# Recognition of a Knr4/Smi1-like domain by a minibinder

The target is a Knr4/Smi1-like domain-containing protein from Betaproteobacteria.

Target sequence: MLKGDIPDKRECVLRDFERTINQTLPAAYRQFLLSTGGDTPLGNSFVVDEGDETWETEVSFFGLQTGAYCLYSVPENFIEYKGRIPTHLIPIGNDPGGNLICISIADETRGQVFFADHEYFSYDGEPNNDNAKFLAESITDFLDSLRDCLRN

Starting binder: MDERDREAVEMLKRVNPNDPEEVEALYRAMGPRRLRRILREASPEEREEIIRLVREKGLPYFERNLPR

Predicted structure:
């Protein structure tokens, strides 16, 4: 259980966030947040495939914390990265290099999970949709893909 | 090797691996893609030195992404 996570408050925090974005989150992701509070599995490594090469990273999921721990929450990270990544991508976690793992709320890609490289974040213009890399069809598939150590 | 690559290598040399803020700053300045480019463009001697530093300092994000 994440530090600052309060299970009885998860539903309220989640619904308030959905009001902010004027949408519901993809159903499997909602269930993940409600059941776990966004707790990161022990095995959290995955591969980013960029065509000619692959590289390995790991995810630390955001949760539904409020107050002193809200910097680790989905709502706060949505605000933090608004305007820097495509608006249809909701940050759901980060990696050691400050890159984001995101879930799509666009109709055509709803529930799909993407990797957003911080080198391609927008700081003074419109975010570039072409730089997000597909990771999985759903949060369930993404979680199933995670490994303890990507060695050998 | 460009100026940002050289700056990233200097950060690697200076980083205190027990200081999470320094490690985070290094990882942000030199992602795995930049690390691999630096290693491809370095002399054999410089490449070996960089790999040695990564392993000696215990930087798992880089260690997992060293070329084989």
């Amino acid at each position: 259980m994440l530090k600052g996570d309060i299970p009885d408050k998860r539903e309220c925090v989640l619904r308030d966030f959905e009001r902010t974005i004027n949408q519901t989150l993809p159903a499997a992701y909602r269930q993940f947040l409600l059941s776990t509070g966004g707790d990161t599995p022990l095995g959290n490594s995955f591969v980013v495939d960029e065509g000619d090469e692959t590289w390995e990273t790991e995810v630390s999921f955001f949760g539904l914390q409020t107050g002193a721990y809200c910097l680790y929450s989905v709502p706060e990270n949505f605000i933090e990265y608004k305007g820097r990544i495509p608006t249809h991508l909701i940050p759901i976690g980060n990696d050691p290099g400050g890159n984001l793992i995101c879930i799509s709320i666009a109709d055509e890609t709803r529930g799909q999970v993407f990797f957003a490289d911080h080198e391609y974040f927008s700081y003074d213009g419109e975010p570039n949709n072409d730089n997000a890399k597909f990771l999985a069809e759903s949060i369930t598939d993404f979680l199933d893909s995670l490994r303890d150590c990507l060695r050998n | 090797m460009d100026e940002r690559d050289r700056e990233a290598v200097e950060m690697l040399k200076r980083v205190n691996p027990n200081d999470p803020e320094e490690v985070e700053a290094l990882y942000r300045a030199m992602g795995p893609r930049r690390l691999r480019r630096i290693l491809r463009e370095a002399s054999p001697e410089e490449r070996e030195e960089i790999i040695r530093l990564v392993r000696e300092k215990g930087l798992p994000y880089f260690e997992r992404n060293l070329p084989r």

Every structure and every effect on binding described here is a computational prediction rather than a measurement.

## Design 1: R33G and Y61W

Together, R33G and Y61W are predicted to weaken binding greatly. In the starting binder, R33 in helix 3 forms salt bridges with target E50 and D117. Binder Y61, in helix 5, lies against target T57, P96 and G97 and hydrogen-bonds to D95. The variant has no reliable bound structure, and the loss cannot be assigned to either substitution. The starting binder is kept.

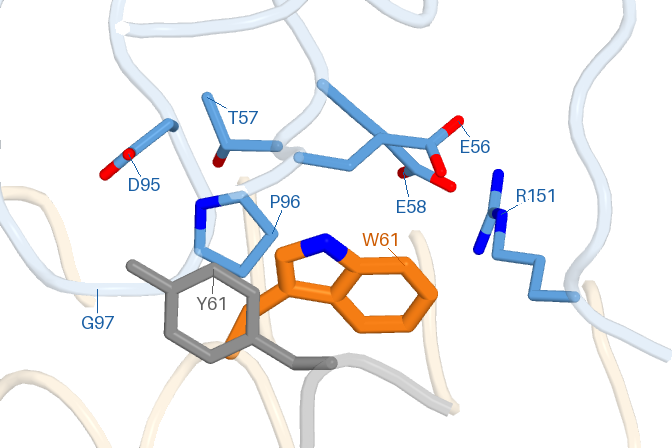
Y61W near target T57, D95, P96 and G97, with the old side chain gray, the new one orange and target residues blue. These views use one predicted model apiece and draw its polar contacts as dashes; only those that persist from model to model count as bonds in the text.

## Design 2: Y61W

Alone, Y61W is predicted to be neutral. The larger indole ring keeps the contacts with target T57, P96 and G97 and also reaches W55, while the hydrogen bond moves from target D95 to T57. The site appears to accept either aromatic ring, which suggests that the previous loss involved R33G. The starting binder remains the best design so far.

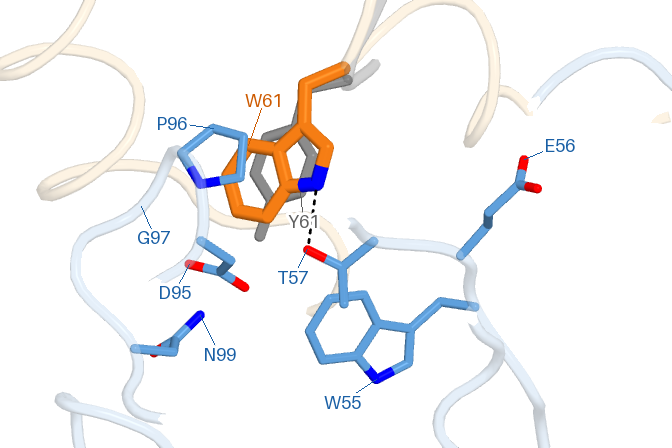
Y61W with target W55, T57, D95, P96 and G97.

## Design 3: G31S

G31S is predicted to leave binding essentially unchanged. Binder G31, in the loop before helix 3, has no lasting contact with the target, and serine only grazes target E119. A small polar side chain seems to fit without adding much, and it is not kept.

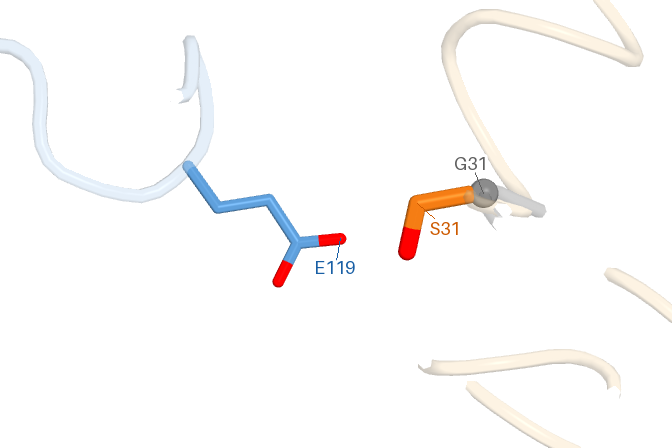
G31S beside target E119.

## Design 4: Y61W and F62Y

The combination of Y61W and F62Y is predicted to strengthen binding. Binder W61 again covers target W55, T57, P96 and G97 and hydrogen-bonds to T57. Neither phenylalanine nor tyrosine at binder position 62 makes sustained contact with the target. Since Y61W alone is neutral, the added hydroxyl seems to matter, perhaps only alongside W61, although the contacts do not show how. Both substitutions are carried forward.

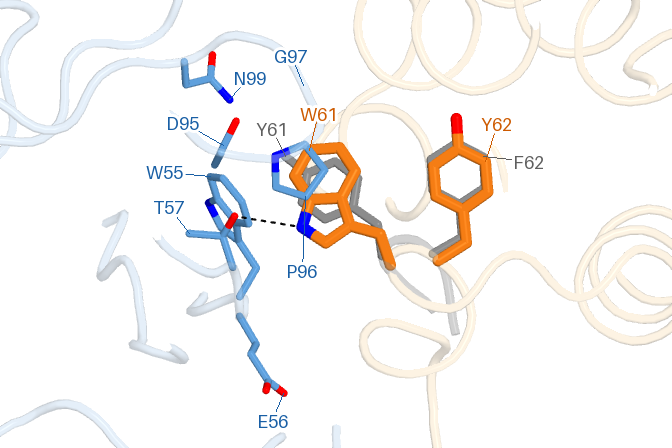
Y61W and F62Y, with target W55, T57, P96 and G97.

## Design 5: L66N

With L66N, the design is expected to be a much weaker binder. Binder L66 sits in the loop after helix 5 and makes no persistent target contact, yet the variant cannot be placed with confidence. One possibility is that leucine anchors this end of the binder through hydrophobic packing that a polar amide cannot provide. Design 4 remains the best design so far.

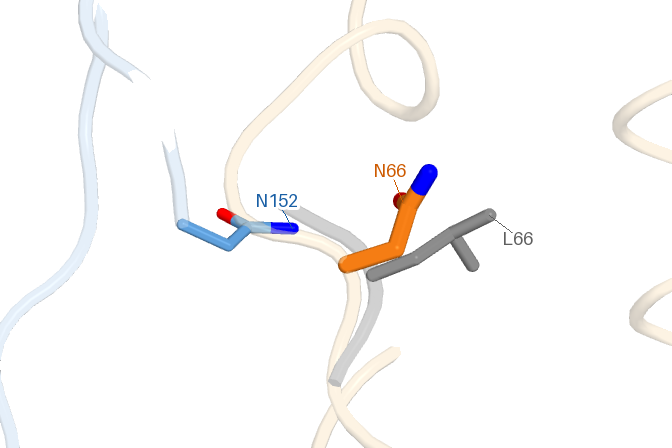
L66N near target N152, with the variant superimposed on the earlier design's pose.

## Design 6: R28L and R40Y

The predicted effect of R28L with R40Y is strongly negative. Binder R28, in helix 2, has a backbone hydrogen bond with target H118, and binder R40, in helix 3, forms a salt bridge with target E53. Tyrosine cannot supply that charge pairing, and leucine changes the shape and polarity beside H118. No dependable complex emerges to separate these effects, and both substitutions are dropped.

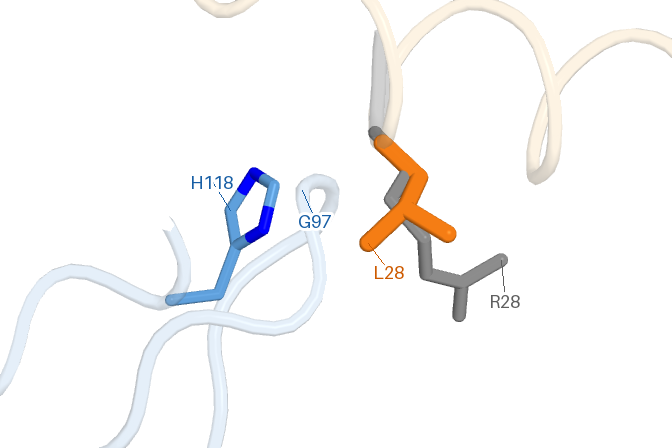
R28L near target G97 and H118.

## Design 7: N65D

N65D is predicted to be highly deleterious. Binder N65, in helix 5, rests against target E56 and hydrogen-bonds to its backbone. Aspartate is almost the same size, but it lacks the amide donor and would bring a negative charge next to a glutamate. Either difference could explain why the variant finds no convincing binding mode. Asparagine stays.

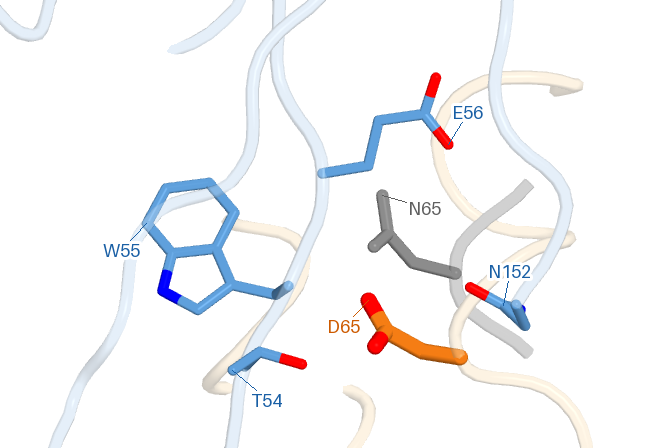
N65D near target T54, W55 and E56, with the variant overlaid on the earlier design's pose.

## Design 8: Y27L and R28K

The design carrying Y27L and R28K is predicted to bind far worse. In helix 2 of the binder, Y27 lies against target P96 and R28 meets H118. Leucine gives up the flat aromatic face that suits a proline ring, while lysine keeps the charge of arginine but not its shape. The bound arrangement becomes uncertain, and either change could be responsible. Neither is retained.

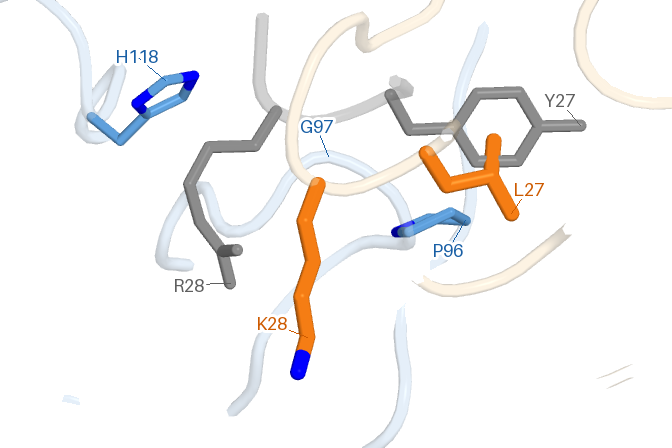
Y27L and R28K with target P96, G97 and H118.

## Design 9: P60V and W61P

P60V and W61P together are predicted to weaken binding severely. Binder P60 has no stable target contact, whereas W61 spans target W55, T57, P96 and G97. Proline at position 61 could neither cover that surface nor donate a hydrogen bond to T57. This makes W61P the likelier cause, though the pair does not establish it and yields no trustworthy complex. Design 4 is kept.

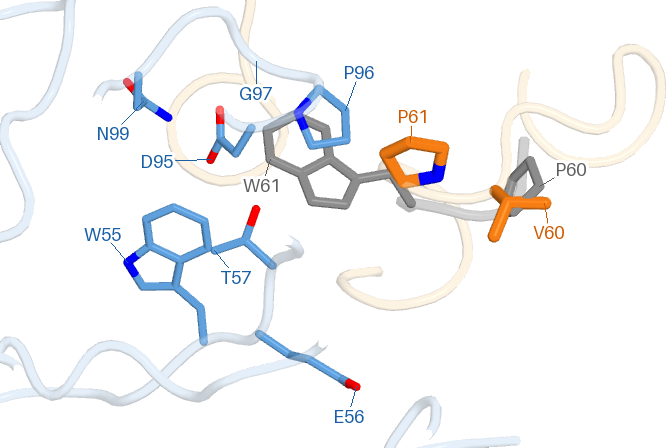
P60V and W61P, with target W55, T57, P96 and G97.

## Design 10: R28L and P32A

R28L paired with P32A is predicted to be deleterious. Binder L28 only brushes target G97, G98 and H118, without the earlier hydrogen bond. At the start of helix 3, binder A32 still packs against target W55, as proline did. Elsewhere, binder R36 loses its hydrogen bond to the target T54 backbone, and binder W61 gains one to the E56 backbone.

The poorer fit at position 28 is a plausible cause, but P32A may contribute. The milder outcome also suggests that R40Y adds to the loss in design 6. Neither substitution is kept.

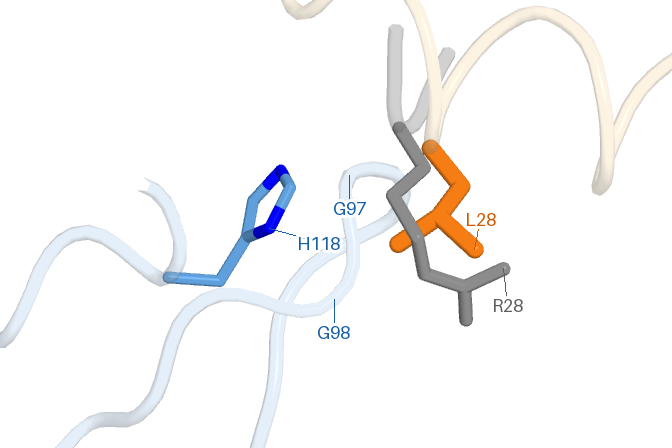
R28L with target G97, G98 and H118.

## Design 11: V15L and G31S

With V15L and G31S, the design is predicted to bind better. Both positions lie in binder loops, and neither holds a contact with the target before or after, so the contacts leave the gain unexplained. Leucine might improve internal packing, and serine might restrain its loop. G31S was neutral in the starting binder, but neither change is isolated in this background. Both are carried forward, making this the best design so far.

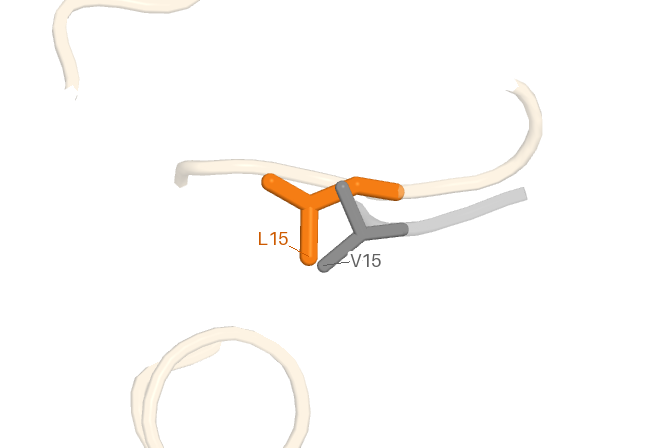
V15L, with no target residue close enough to be drawn.

## Design 12: Y27K and E63P

The predicted effect of Y27K with E63P is large and negative. Lysine replaces the binder ring that rests on target P96 with a flexible, charged chain. Binder E63 does not engage the target, but proline there could distort helix 5, which presents W61, R64 and N65. With no well-defined complex, the two explanations cannot be told apart. Design 11 is kept.

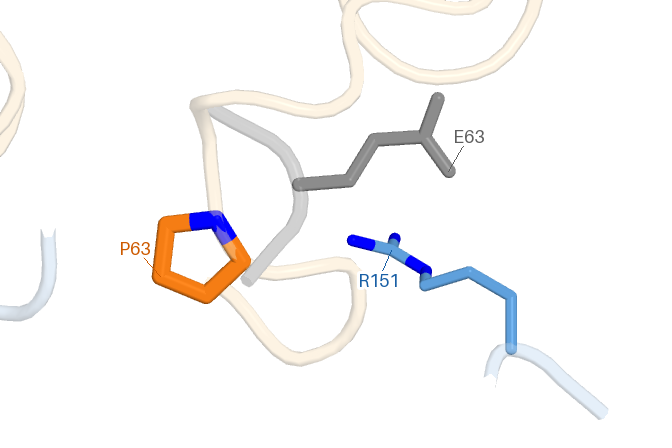
E63P near target R151, with the variant placed on the earlier design's pose.

## Design 13: R36E and P60A

Combining R36E with P60A is expected to give a far weaker binder. Binder R36, in helix 3, hydrogen-bonds to the backbone of target T54, while binder P60 makes no lasting contact. Glutamate would reverse the charge near target E53, a likely source of repulsion, though an effect of P60A cannot be excluded. The variant's placement is unresolved, and both substitutions are discarded.

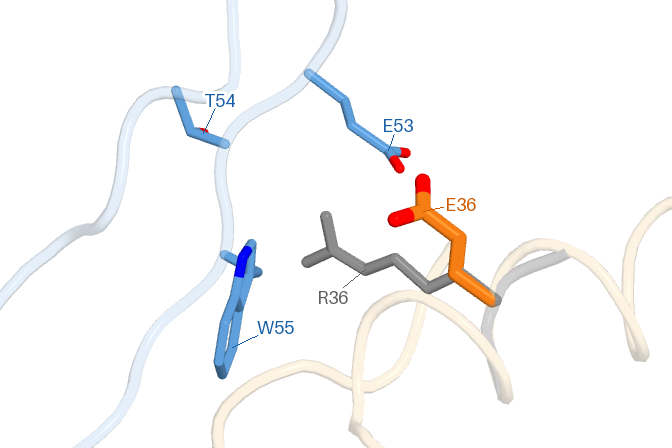
R36E near target E53, T54 and W55, with the variant superimposed on the earlier design's pose.

## Design 14: W61P

On its own, W61P is predicted to be strongly deleterious. It removes the binder ring that covers target W55, T57, P96 and G97, along with the hydrogen bond to T57, and no credible complex remains. This substitution could therefore account for the loss in design 9. Proline may also disturb helix 5, so lost packing need not be the whole cause. Tryptophan stays.

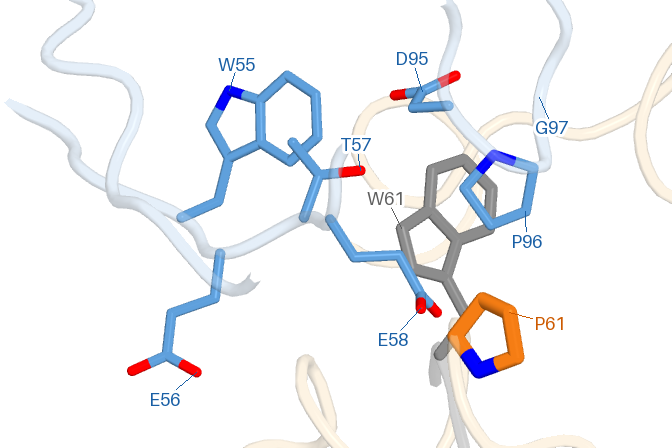
W61P with target W55, T57, P96 and G97.

## Design 15: Y27W and E63W

The design with Y27W and E63W is predicted to bind much worse. Tryptophan keeps binder position 27 aromatic but may be too bulky for the place tyrosine occupies against target P96. At binder position 63, it puts a large hydrophobic group where there was no steady target contact. The complex is too uncertain to show which matters, and neither is adopted.

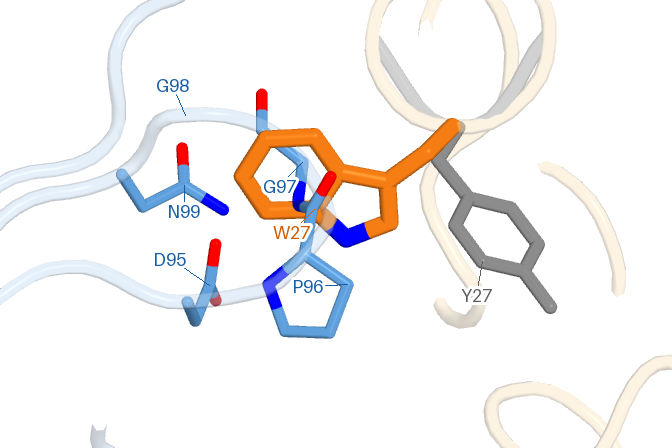
Y27W near target D95, P96 and G97, with the variant overlaid on the earlier design's pose.

## Design 16: W61T and N65R

W61T with N65R is predicted to weaken binding sharply, and no reliable bound structure results. Threonine is probably too small to cover the patch around target T57 and P96. Arginine might complement the charge of target E56, but its length could prevent the close backbone hydrogen bond made by binder N65. The two effects are not separated, and design 11 remains the best design so far.

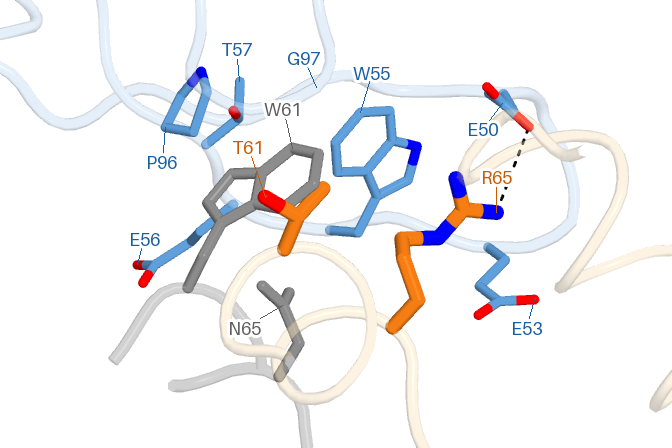
W61T and N65R with target W55, E56, T57, P96 and G97.

## Design 17: P60V

By itself, P60V is predicted to be neutral. Neither residue at this helix 5 position stays in contact with the target, and new packing between binder R36 and target W55 brings no clear benefit. This tolerance supports W61P as the main cause of the loss in design 9. Proline is retained.

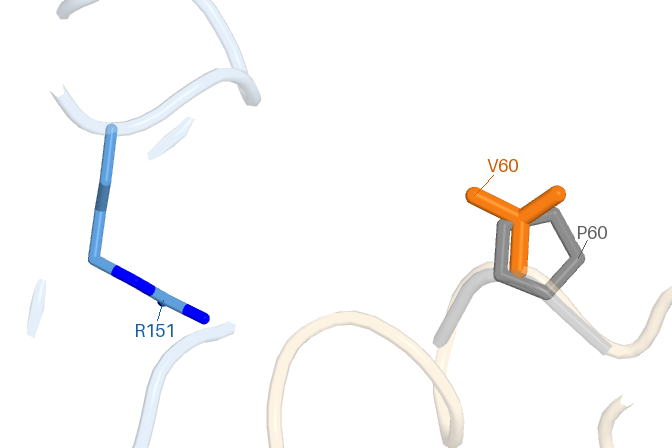
P60V near target R151.

## Design 18: R33G

R33G alone is predicted to be beneficial. Binder R33 had formed salt bridges with target E50, D52 and E53 and packed against E50 and W55, whereas glycine makes only glancing contact. Meanwhile, binder S31 settles against target W55 and binder R36 against target E53. Binder R68 also comes near the like-charged target R151, presumably a drawback.

Removing the long side chain may let its neighbors fit more closely, while other helix 3 arginines still serve the acidic loop. Yet R33G with Y61W was strongly unfavorable in design 1, so the benefit seems to depend on the substitutions acquired since. R33G is carried forward.

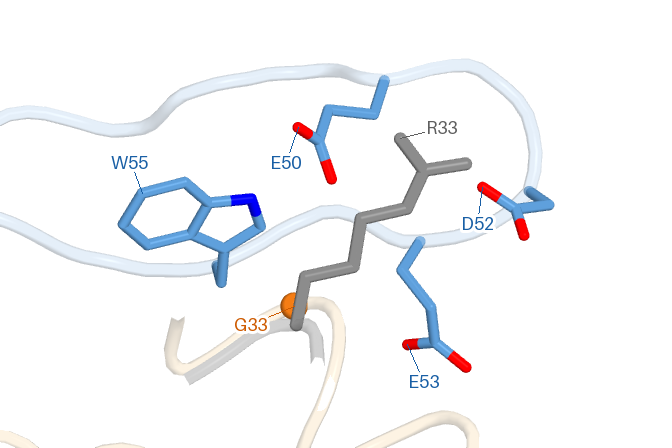
R33G with target E50, D52, E53 and W55.

## Design 19: R37H and R64Y

The predicted effect of R37H with R64Y is strongly negative. Binder R37 forms salt bridges with target E50 and D52, but the shorter, mostly uncharged histidine merely skims E53. Binder R64 pairs with target E58 and packs against E56 and C149, whereas tyrosine turns toward target L150 and R151. Binder R36 also loses its packing on E53. Lost charge pairing in both helices probably explains the result, though the share of each is unknown. Neither substitution is kept.

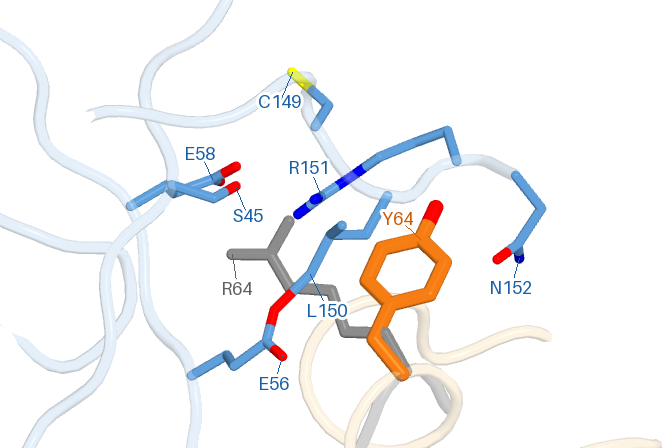
R64Y with target E56, E58, C149, L150 and R151.

## What the target asks of a binder

Design 18 is the best overall. It carries V15L, G31S, R33G, Y61W and F62Y, and is predicted to bind far better than the starting binder, with a confidently modelled interface.

Final binder: MDERDREAVEMLKRLNPNDPEEVEALYRAMSPGRLRRILREASPEEREEIIRLVREKGLPWYERNLPR

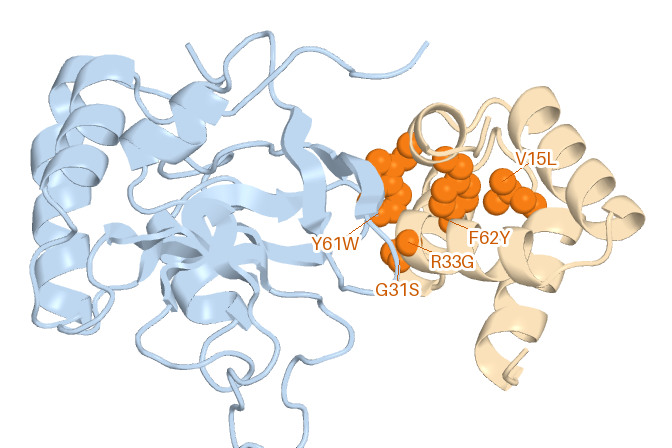
The final complex, with the target pale blue, the binder pale orange and the side chains that differ from the start as orange spheres.

The predictions favor a large aromatic residue at binder position 61, tryptophan or tyrosine, over target T57, P96 and G97. Binder Y27 also rests on P96, and S31 and P32 lie against target W55. Binder N65 supplies a neutral amide to the target E56 backbone, and binder R28 meets target H118 and Y123. Every design replacing Y27 or R28 fares worse, although each carries a second substitution.

Around this center, the predictions favor arginines facing the target's acidic residues: binder R36, R37 and R40 at the loop bearing E50, D52 and E53, and binder R64 at E58. Binder R4 and R34 also pair with target E119, though neither is tested. Not every salt bridge helps, since glycine is preferred at position 33 in the final background.

The changes to avoid are proline at binder position 61, aspartate at 65 and asparagine at 66, and probably also a small side chain at 61 or an acidic one at 36. Residues with no direct target contact deserve attention too, as the predicted gains include substitutions at binder positions 15 and 62, each made together with another change.